# An antibody Fv against a PadR family transcriptional regulator

The Fv covers a mixed surface of its target, a PadR family transcriptional regulator. The heavy chain lies over an acidic loop and the helix that follows it, while the light chain meets two strands and a further helix, where basic and acidic side chains sit close together. Nothing has been assayed: all structures and effects on binding are computed predictions.

Target sequence: MKQRIKPFLPLSPASLHILLALAAEDLHGYGIMQEIARQSAGQYKIGPGTLYDNLKKLVGQGLVEETASRSATSDPRRRYYRLKALGRGVLVADIKRLTGVLREARTRLRVLKPRRA

Starting design: VH: DVQLQESGPSLVKPSQTLSLTCSVTGDSVTSLRDSWIRKFPGNRLEYMGFVQFYGNPYYNPSLKSRISITRDTSKNQYYLDLNSVTTEDTATYYCANNKLMYWGQGTLVTVSA VL: DIVLTQSPATLSVTPGNSVSLSCRASQSLDDYLHWYQQKSHESPRLLIKYASLSESGIPSRFSGSGSGTDFTLSINSVETEDFGMYFCQQGESKPYTFGGGTKLEIK

Here is the predicted structure of the unmutated complex.
Amino acid sequence: MKQRIKPFLPLSPASLHILLALAAEDLHGYGIMQEIARQSAGQYKIGPGTLYDNLKKLVGQGLVEETASRSATSDPRRRYYRLKALGRGVLVADIKRLTGVLREARTRLRVLKPRRA
Amino acid sequence: DVQLQESGPSLVKPSQTLSLTCSVTGDSVTSLRDSWIRKFPGNRLEYMGFVQFYGNPYYNPSLKSRISITRDTSKNQYYLDLNSVTTEDTATYYCANNKLMYWGQGTLVTVSA
Amino acid sequence: DIVLTQSPATLSVTPGNSVSLSCRASQSLDDYLHWYQQKSHESPRLLIKYASLSESGIPSRFSGSGSGTDFTLSINSVETEDFGMYFCQQGESKPYTFGGGTKLEIK
Repeated sequence: MKQRIKPFLPLSPASLHILLALAAEDLHGYGIMQEIARQSAGQYKIGPGTLYDNLKKLVGQGLVEETASRSATSDPRRRYYRLKALGRGVLVADIKRLTGVLREARTRLRVLKPRRA
Repeated sequence: DVQLQESGPSLVKPSQTLSLTCSVTGDSVTSLRDSWIRKFPGNRLEYMGFVQFYGNPYYNPSLKSRISITRDTSKNQYYLDLNSVTTEDTATYYCANNKLMYWGQGTLVTVSA
Repeated sequence: DIVLTQSPATLSVTPGNSVSLSCRASQSLDDYLHWYQQKSHESPRLLIKYASLSESGIPSRFSGSGSGTDFTLSINSVETEDFGMYFCQQGESKPYTFGGGTKLEIK
């Protein structure tokens, strides 16, 4: 069955980083925040409110799901999340789009540099 | 790339604790999930459990009261302790990380009186 | 626990021919099914993740298909280095489980 990816592109920065963090491992919300900070070398530190709003959206869209595993606690911050097949496809497609953006940017910045410097 | 290597005793007596170490080396991304898997005689594989960088360990319910998986991030090592072993715990033990992407070589542990 | 049934238990093949290995799950896995190769005296090696995604460095003759409960690993034009054990593994729900394996051997 073909996956319908185009309606999800481009990903917002928050959604992109959440999906990228979950590509590395199934994570709870605090773990997602830490992994986003680690993957971005501290340049992006998502706040809890933005995180959980985006997780709710991504779950509703079928890109992410909560796992069935439960700890002894009921703390919602300890619910684990993982990518679904659609989420993996959307992430790959957005990386391809960004690769094109990066290629275009490199061309234009090289053209803008003074050659006589 | 990542390399994993199991170490520990190859022979353990019944009722004792089996203790193994996984040493992780190589130029790699941070290991986020560190797992133990065993292979019984007859090629049956069992997923024993894992420890996570950002979370709590998970143990297969079949082993829950006997198993402990821990890590020492400063040494890039993680550990398996399996209590109260019997001859049915004789197996080759593997460590693996990052959703079983990289595996150690395996170490045979025999439980015998 | 989710039971994975692999068939056949042993598959004899002449190099150059193509084969398919079956993995059937006792309940739906969506695409959380992974394939491993284990040769004699070696550790398992991840071949295919999420039913159909080849791991980096895996020869293109290996491919995976299926979803839900029926999954297939295909090897197009088997080479002599491909002989060994093949395991499927489900990551849908804990405890994660493995199939009993298919032994691929020279005919």

Numbering is sequential along each chain. Binder residues are marked heavy or light, and all others belong to the target. Each candidate is made from, and compared with, the current lead, initially the starting design.

## CDR loops across the site

The first candidate combines heavy G55→P and light Y32→N, and modeling suggests that the pair greatly loosens binding. In the lead, light Y32 hydrogen-bonds to E65, R82 and the L83 backbone and rests against R82, while heavy G55 only grazes H28 and Y80. The variant cannot be placed reliably. Asparagine may be too short for those bonds, or proline may strain CDR-H2, but the effects cannot be separated.

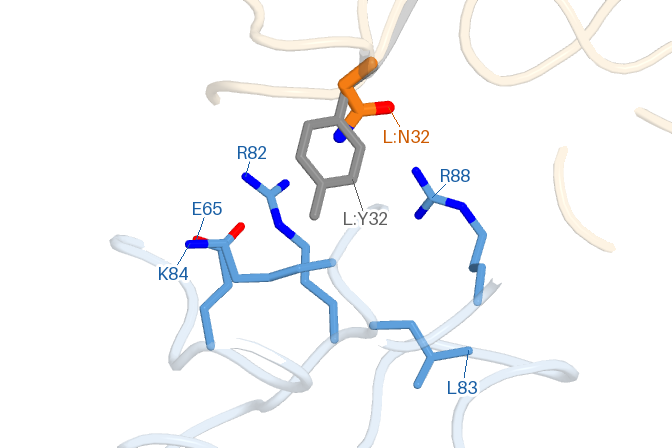
Light Y32→N, overlaid on the lead's pose, with the old side chain gray, the new one orange, and target E65, R82 and L83 blue. The close-ups each come from a single predicted structure, whose polar contacts are dashed; the text counts only contacts that most of the models share.

Predicted binding for the heavy S31→R variant is weaker than for the current lead. Neither side chain at this CDR-H1 position holds a lasting target contact. Elsewhere, light E92 is no longer close to the like-charged E65, so the contacts do not explain the decline.

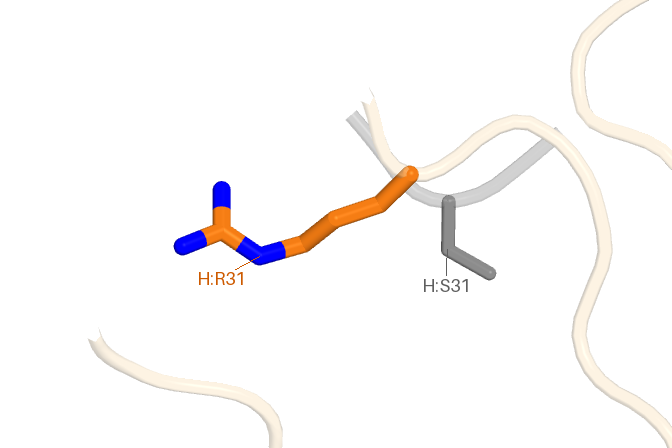
Heavy S31→R, with no target residue near enough to draw.

Light D30→Y with light Y50→M is expected to weaken binding sharply. Light D30 in CDR-L1 originally brushes K84, and light Y50 in CDR-L2 lies against R88. No dependable pose emerges for the pair. Losing an aromatic ring beside arginine is one plausible cause, and losing negative charge near a basic patch is another.

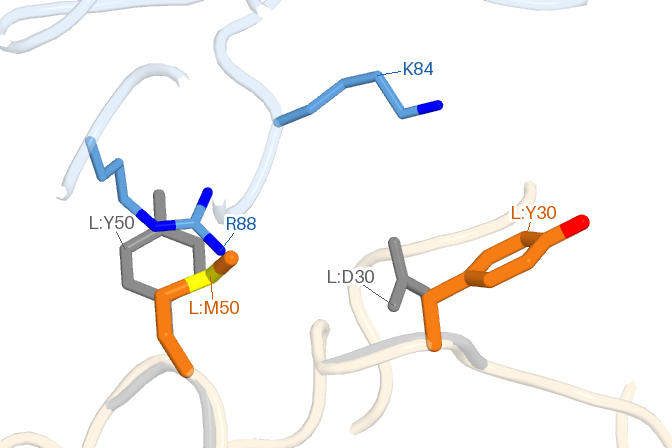
Light D30→Y and light Y50→M, overlaid on the lead's pose, near target K84 and R88.

Modeling suggests that light K94→Y loosens binding greatly. This CDR-L3 lysine has no persistent target partner, and the variant's placement is uncertain, so the contacts offer no explanation.

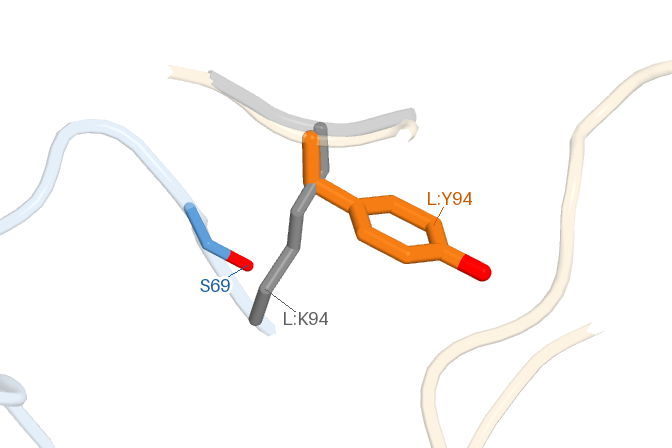
Light K94→Y, overlaid on the lead's pose, near target S69.

## The heavy chain at the acidic loop

With heavy K99→P, computed binding strength falls far below the lead's. The CDR-H3 lysine sits against E25 and forms a salt bridge with D26, whereas the proline variant has no well-defined binding mode. Proline both removes the charge and restricts the backbone, and this candidate alone cannot tell which matters.

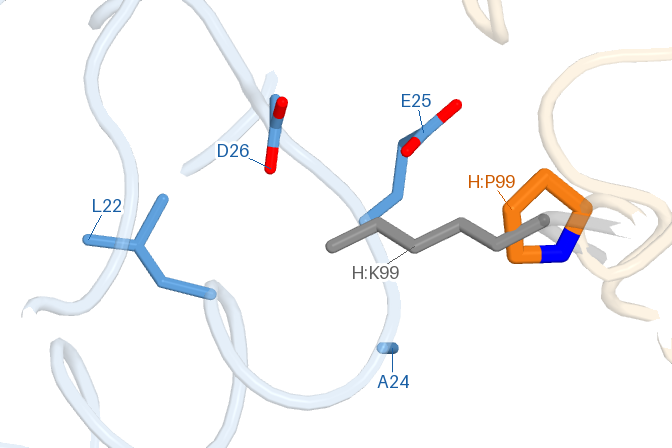
Heavy K99→P, overlaid on the lead's pose, near target A24, E25 and D26.

Heavy R33→L is expected to weaken binding severely. The CDR-H1 arginine lies along E25 and forms a salt bridge with it, and without it the Fv finds no convincing position. Leucine offers a carboxylate neither charge nor hydrogen bonds, which probably accounts for the loss.

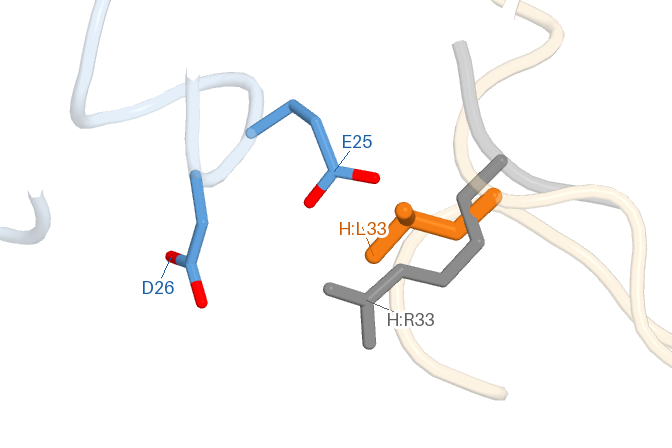
Heavy R33→L, overlaid on the lead's pose, beside target E25 and D26.

The model suggests that heavy L32→Y makes binding much looser. The leucine, also in CDR-H1, nestles against A24 and E25, where a target helix gives way to the acidic loop. The tyrosine's contacts cannot be assigned with confidence, but its larger, rigid ring may not fit that space.

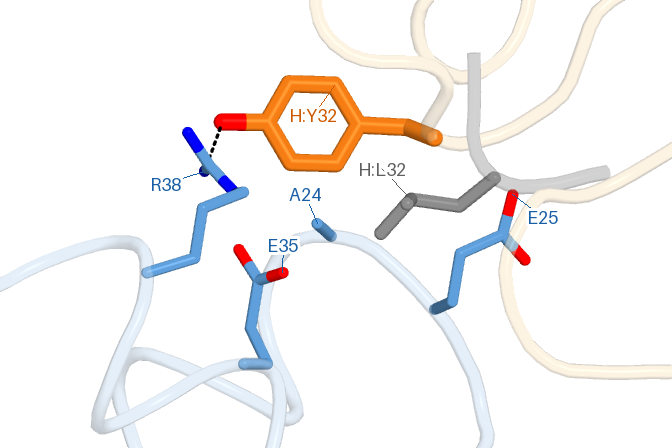
Heavy L32→Y among target A24, E25, E35 and R38.

For heavy L32→G with heavy Q52→H, predicted binding is far weaker than for the lead. Glycine removes the side chain that covers A24 and E25, and histidine replaces a CDR-H2 glutamine that hydrogen-bonds to E25 and the D26 backbone. The resulting pose is unreliable, and either edit could be responsible.

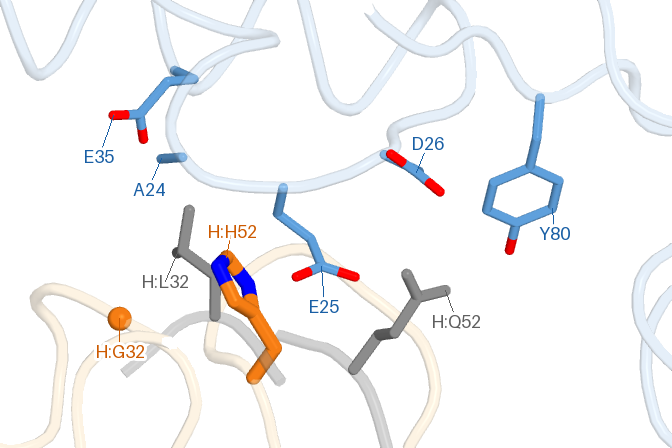
Heavy L32→G and heavy Q52→H near target A24, E25 and D26.

Heavy R33→I with heavy Y54→N is expected to reduce binding greatly. The first edit removes a salt bridge to E25. The second removes a CDR-H2 tyrosine that lies across L27, G31, Q34 and E35, hydrogen-bonding to E35 and, through its backbone, to H28. No trustworthy complex results. The lost arginine may suffice, as with leucine there, so the tyrosine's share is unknown. The starting design remains the lead.

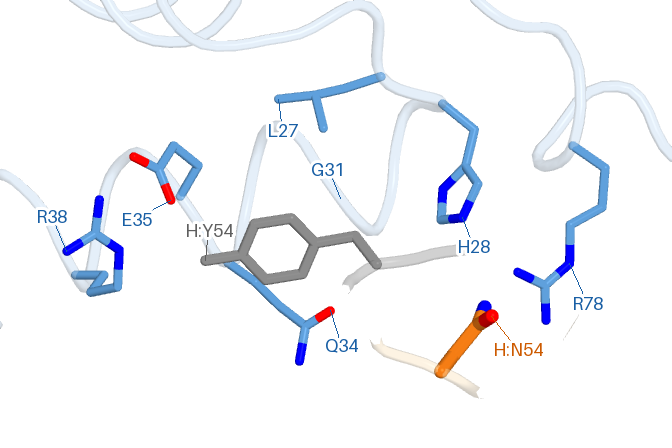
Heavy Y54→N, overlaid on the lead's pose, near target L27, H28, G31, Q34 and E35.

## The light chain at the strands and adjoining helix

The modeled complex suggests that light E92→D tightens binding. Both acids at this CDR-L3 position form a salt bridge and a backbone hydrogen bond with R82, but the shorter aspartate no longer sits close to E65. Reduced repulsion is a plausible reason, although light D30 now approaches that same glutamate. The edit is carried forward.

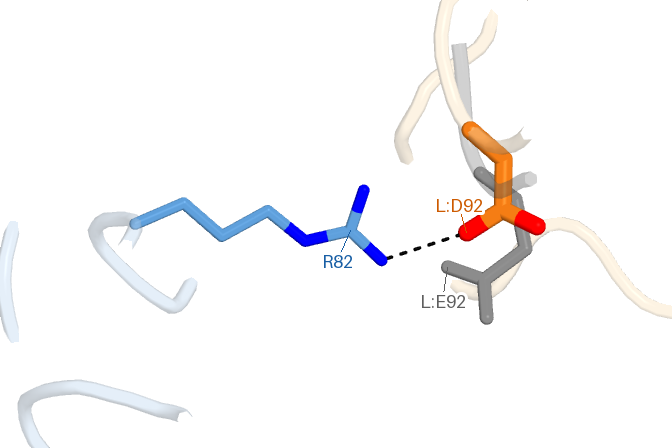
Light E92→D beside target R82.

Binding for the light Y50→A variant is predicted to be far weaker than for the new lead. Alanine lacks the ring that rests on R88, and the model no longer settles on a pose. Because this edit stands alone, it suggests that the tyrosine matters, perhaps because an aromatic face suits arginine's flat, charged group. This also fits the earlier candidate carrying methionine here.

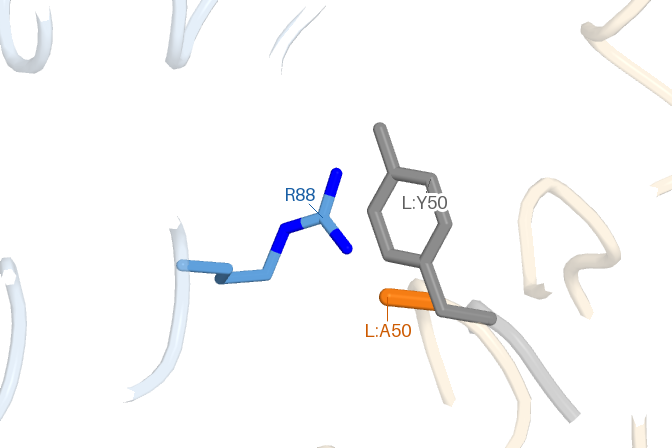
Light Y50→A beside target R88.

Light L53→P is expected to leave binding about as it is. The CDR-L2 leucine only skims R88, and proline keeps no stable contact, so there is apparently little to lose. The lead retains leucine.

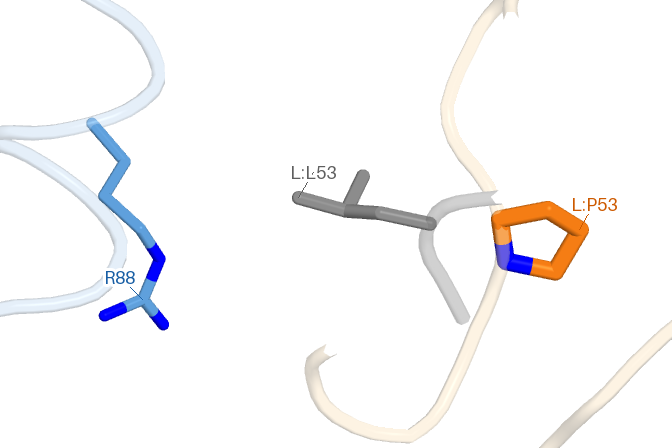
Light L53→P near target R88.

Modeling indicates that heavy Y54→V with light D31→F greatly loosens binding. Valine is unlikely to span the tyrosine's footprint on L27, G31, Q34 and E35, and phenylalanine cannot keep the salt bridge from light D31 to R88. With both chains altered and no credible pose, the loss cannot be assigned to either edit.

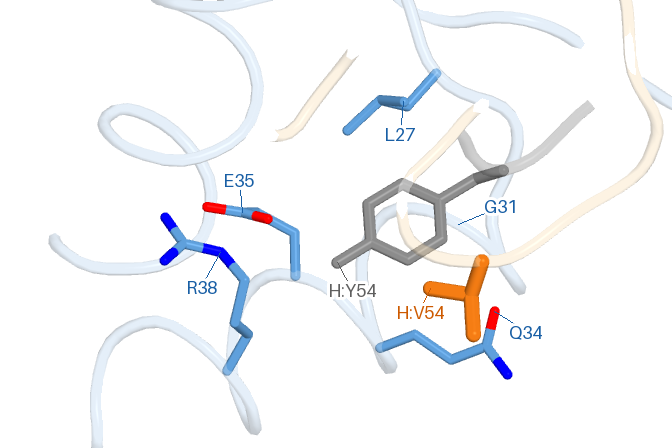
Heavy Y54→V near target L27, G31, Q34 and E35.

For light Y32→R, computed binding strength is higher than for the current lead. Arginine preserves the contact with R82 and the hydrogen bond to the L83 backbone, and replaces hydrogen bonds to E65 and R82 with a salt bridge to E65. Light D30 also loses its closeness to E65 and gains a hydrogen bond to the A85 backbone. These gains appear to outweigh placing positive charge near R82 and R88 and losing the hydrogen bond from heavy Q52 to E25. This candidate becomes the lead.

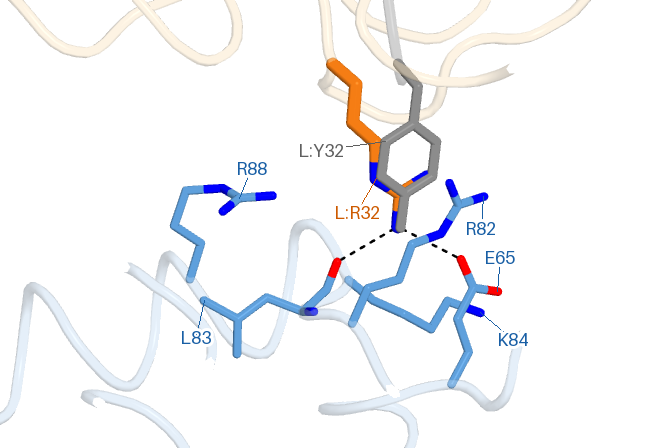
Light Y32→R among target E65, R82, L83 and R88.

## Heavy-chain loops and the rim

Heavy F53→Y is expected to make little difference to binding. Neither ring at this CDR-H2 position engages the target consistently, so the added hydroxyl seems to find no partner there. The edit is not kept.

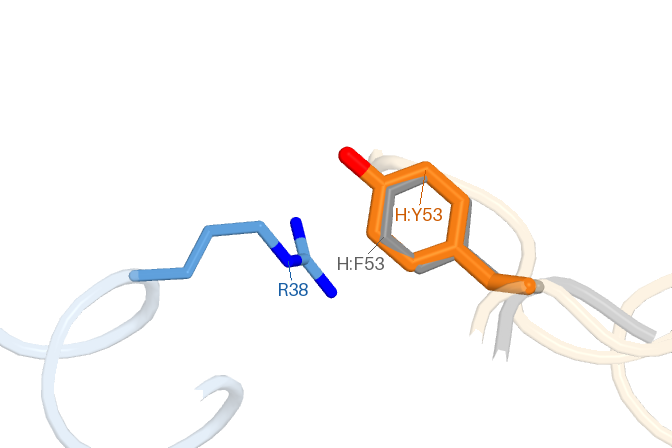
Heavy F53→Y near target R38.

The modeled complex suggests that heavy K99→G leaves binding essentially unchanged. In this lead the lysine rests on E25 and forms salt bridges with both E25 and D26, all of which glycine gives up. Light R32 switches its salt bridge from E65 to D26, which may compensate. The earlier result with proline could therefore reflect backbone restriction, or the absence of light R32 at that stage. The lead keeps its lysine.

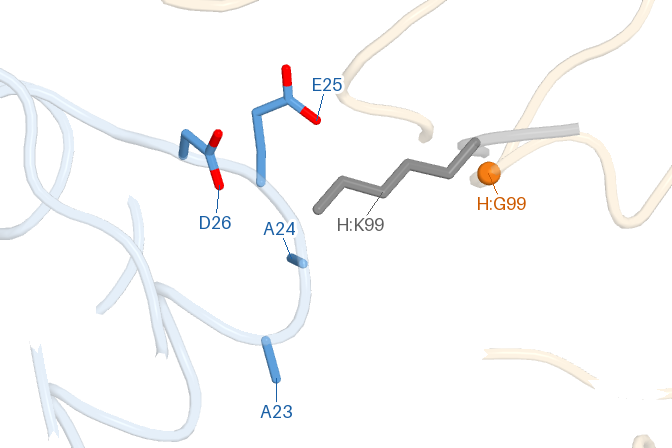
Heavy K99→G near target A23, A24, E25 and D26.

Predicted binding with heavy N56→D and light L53→Y is stronger than for the lead. In CDR-H2, heavy D56 settles against S74, which asparagine only grazes. Light Y53 keeps the contact that leucine makes with R88 in this lead and extends to V92. Broader packing may explain the gain despite a lost hydrogen bond from heavy T30 to R38, though neither edit can be credited alone. Both are carried forward.

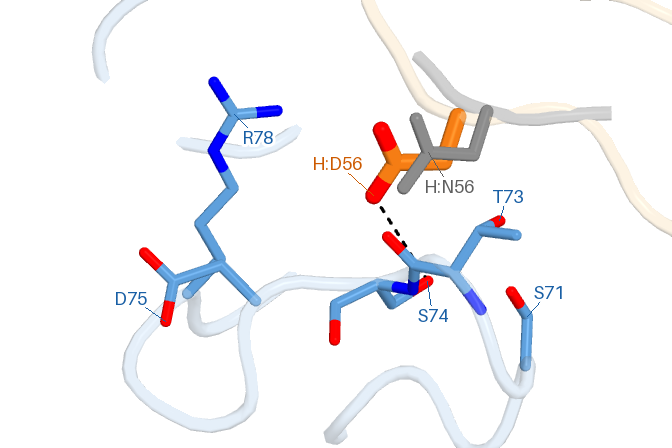
Heavy N56→D near target S71, T73, S74 and D75.

Heavy T30→L is expected to leave binding roughly level. Threonine and leucine both lean on R38 from CDR-H1, and since the threonine's hydrogen bond is already absent, the exchange probably costs little. The lead is unchanged.

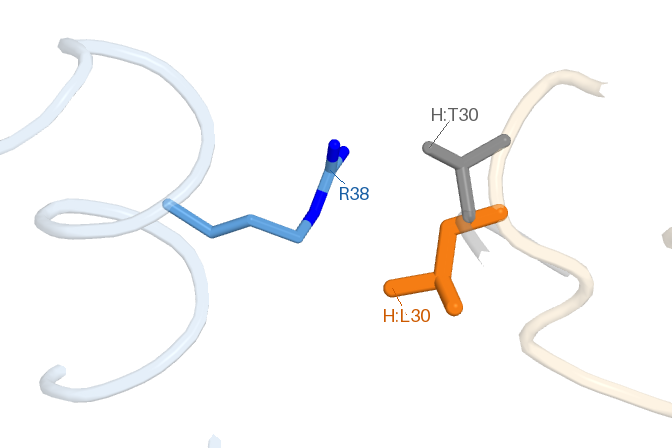
Heavy T30→L beside target R38.

## The whole interface

The best design carries light E92→D, light Y32→R, light L53→Y and heavy N56→D. Its interface is modeled with confidence, and it is predicted to bind far better than the starting design.

Final design: VH: DVQLQESGPSLVKPSQTLSLTCSVTGDSVTSLRDSWIRKFPGNRLEYMGFVQFYGDPYYNPSLKSRISITRDTSKNQYYLDLNSVTTEDTATYYCANNKLMYWGQGTLVTVSA VL: DIVLTQSPATLSVTPGNSVSLSCRASQSLDDRLHWYQQKSHESPRLLIKYASYSESGIPSRFSGSGSGTDFTLSINSVETEDFGMYFCQQGDSKPYTFGGGTKLEIK

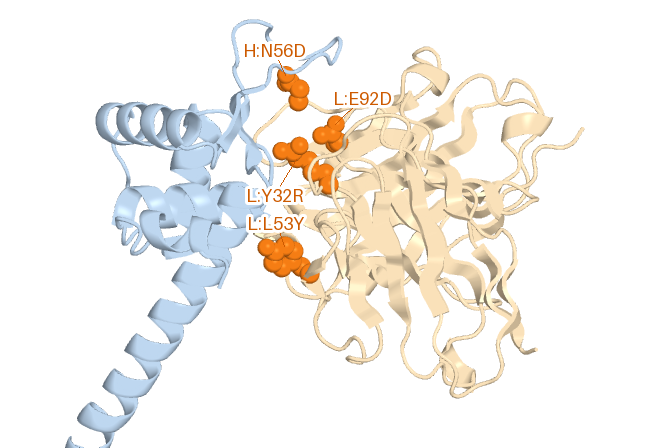
The final complex, with the target pale blue, the binder pale orange, and side chains that differ from the start as orange spheres.

At the target's acidic loop, the predictions favor a positive charge at heavy 33 to pair with E25, and leucine at heavy 32 against A24 and E25. Heavy Y54 provides broad aromatic contact with the following helix, although it is only ever edited alongside another residue. Heavy 99 accepts lysine or, with light R32 present, glycine.

On the light chain, they favor arginine at position 32 for E65, a short acid at 92 for R82, and tyrosine at 50 against R88, which also pairs with light D31. At the rim, light Y53 and heavy D56 are favored together, while heavy 30 and heavy 53 tolerate the substitutions tried.

The predictions argue against proline at heavy 99, an aliphatic residue at heavy 33, a bulky ring at heavy 32 and removal of the ring at light 50. They also disfavor arginine at heavy 31 and tyrosine at light 94, so a position without a lasting target contact is not necessarily free to change.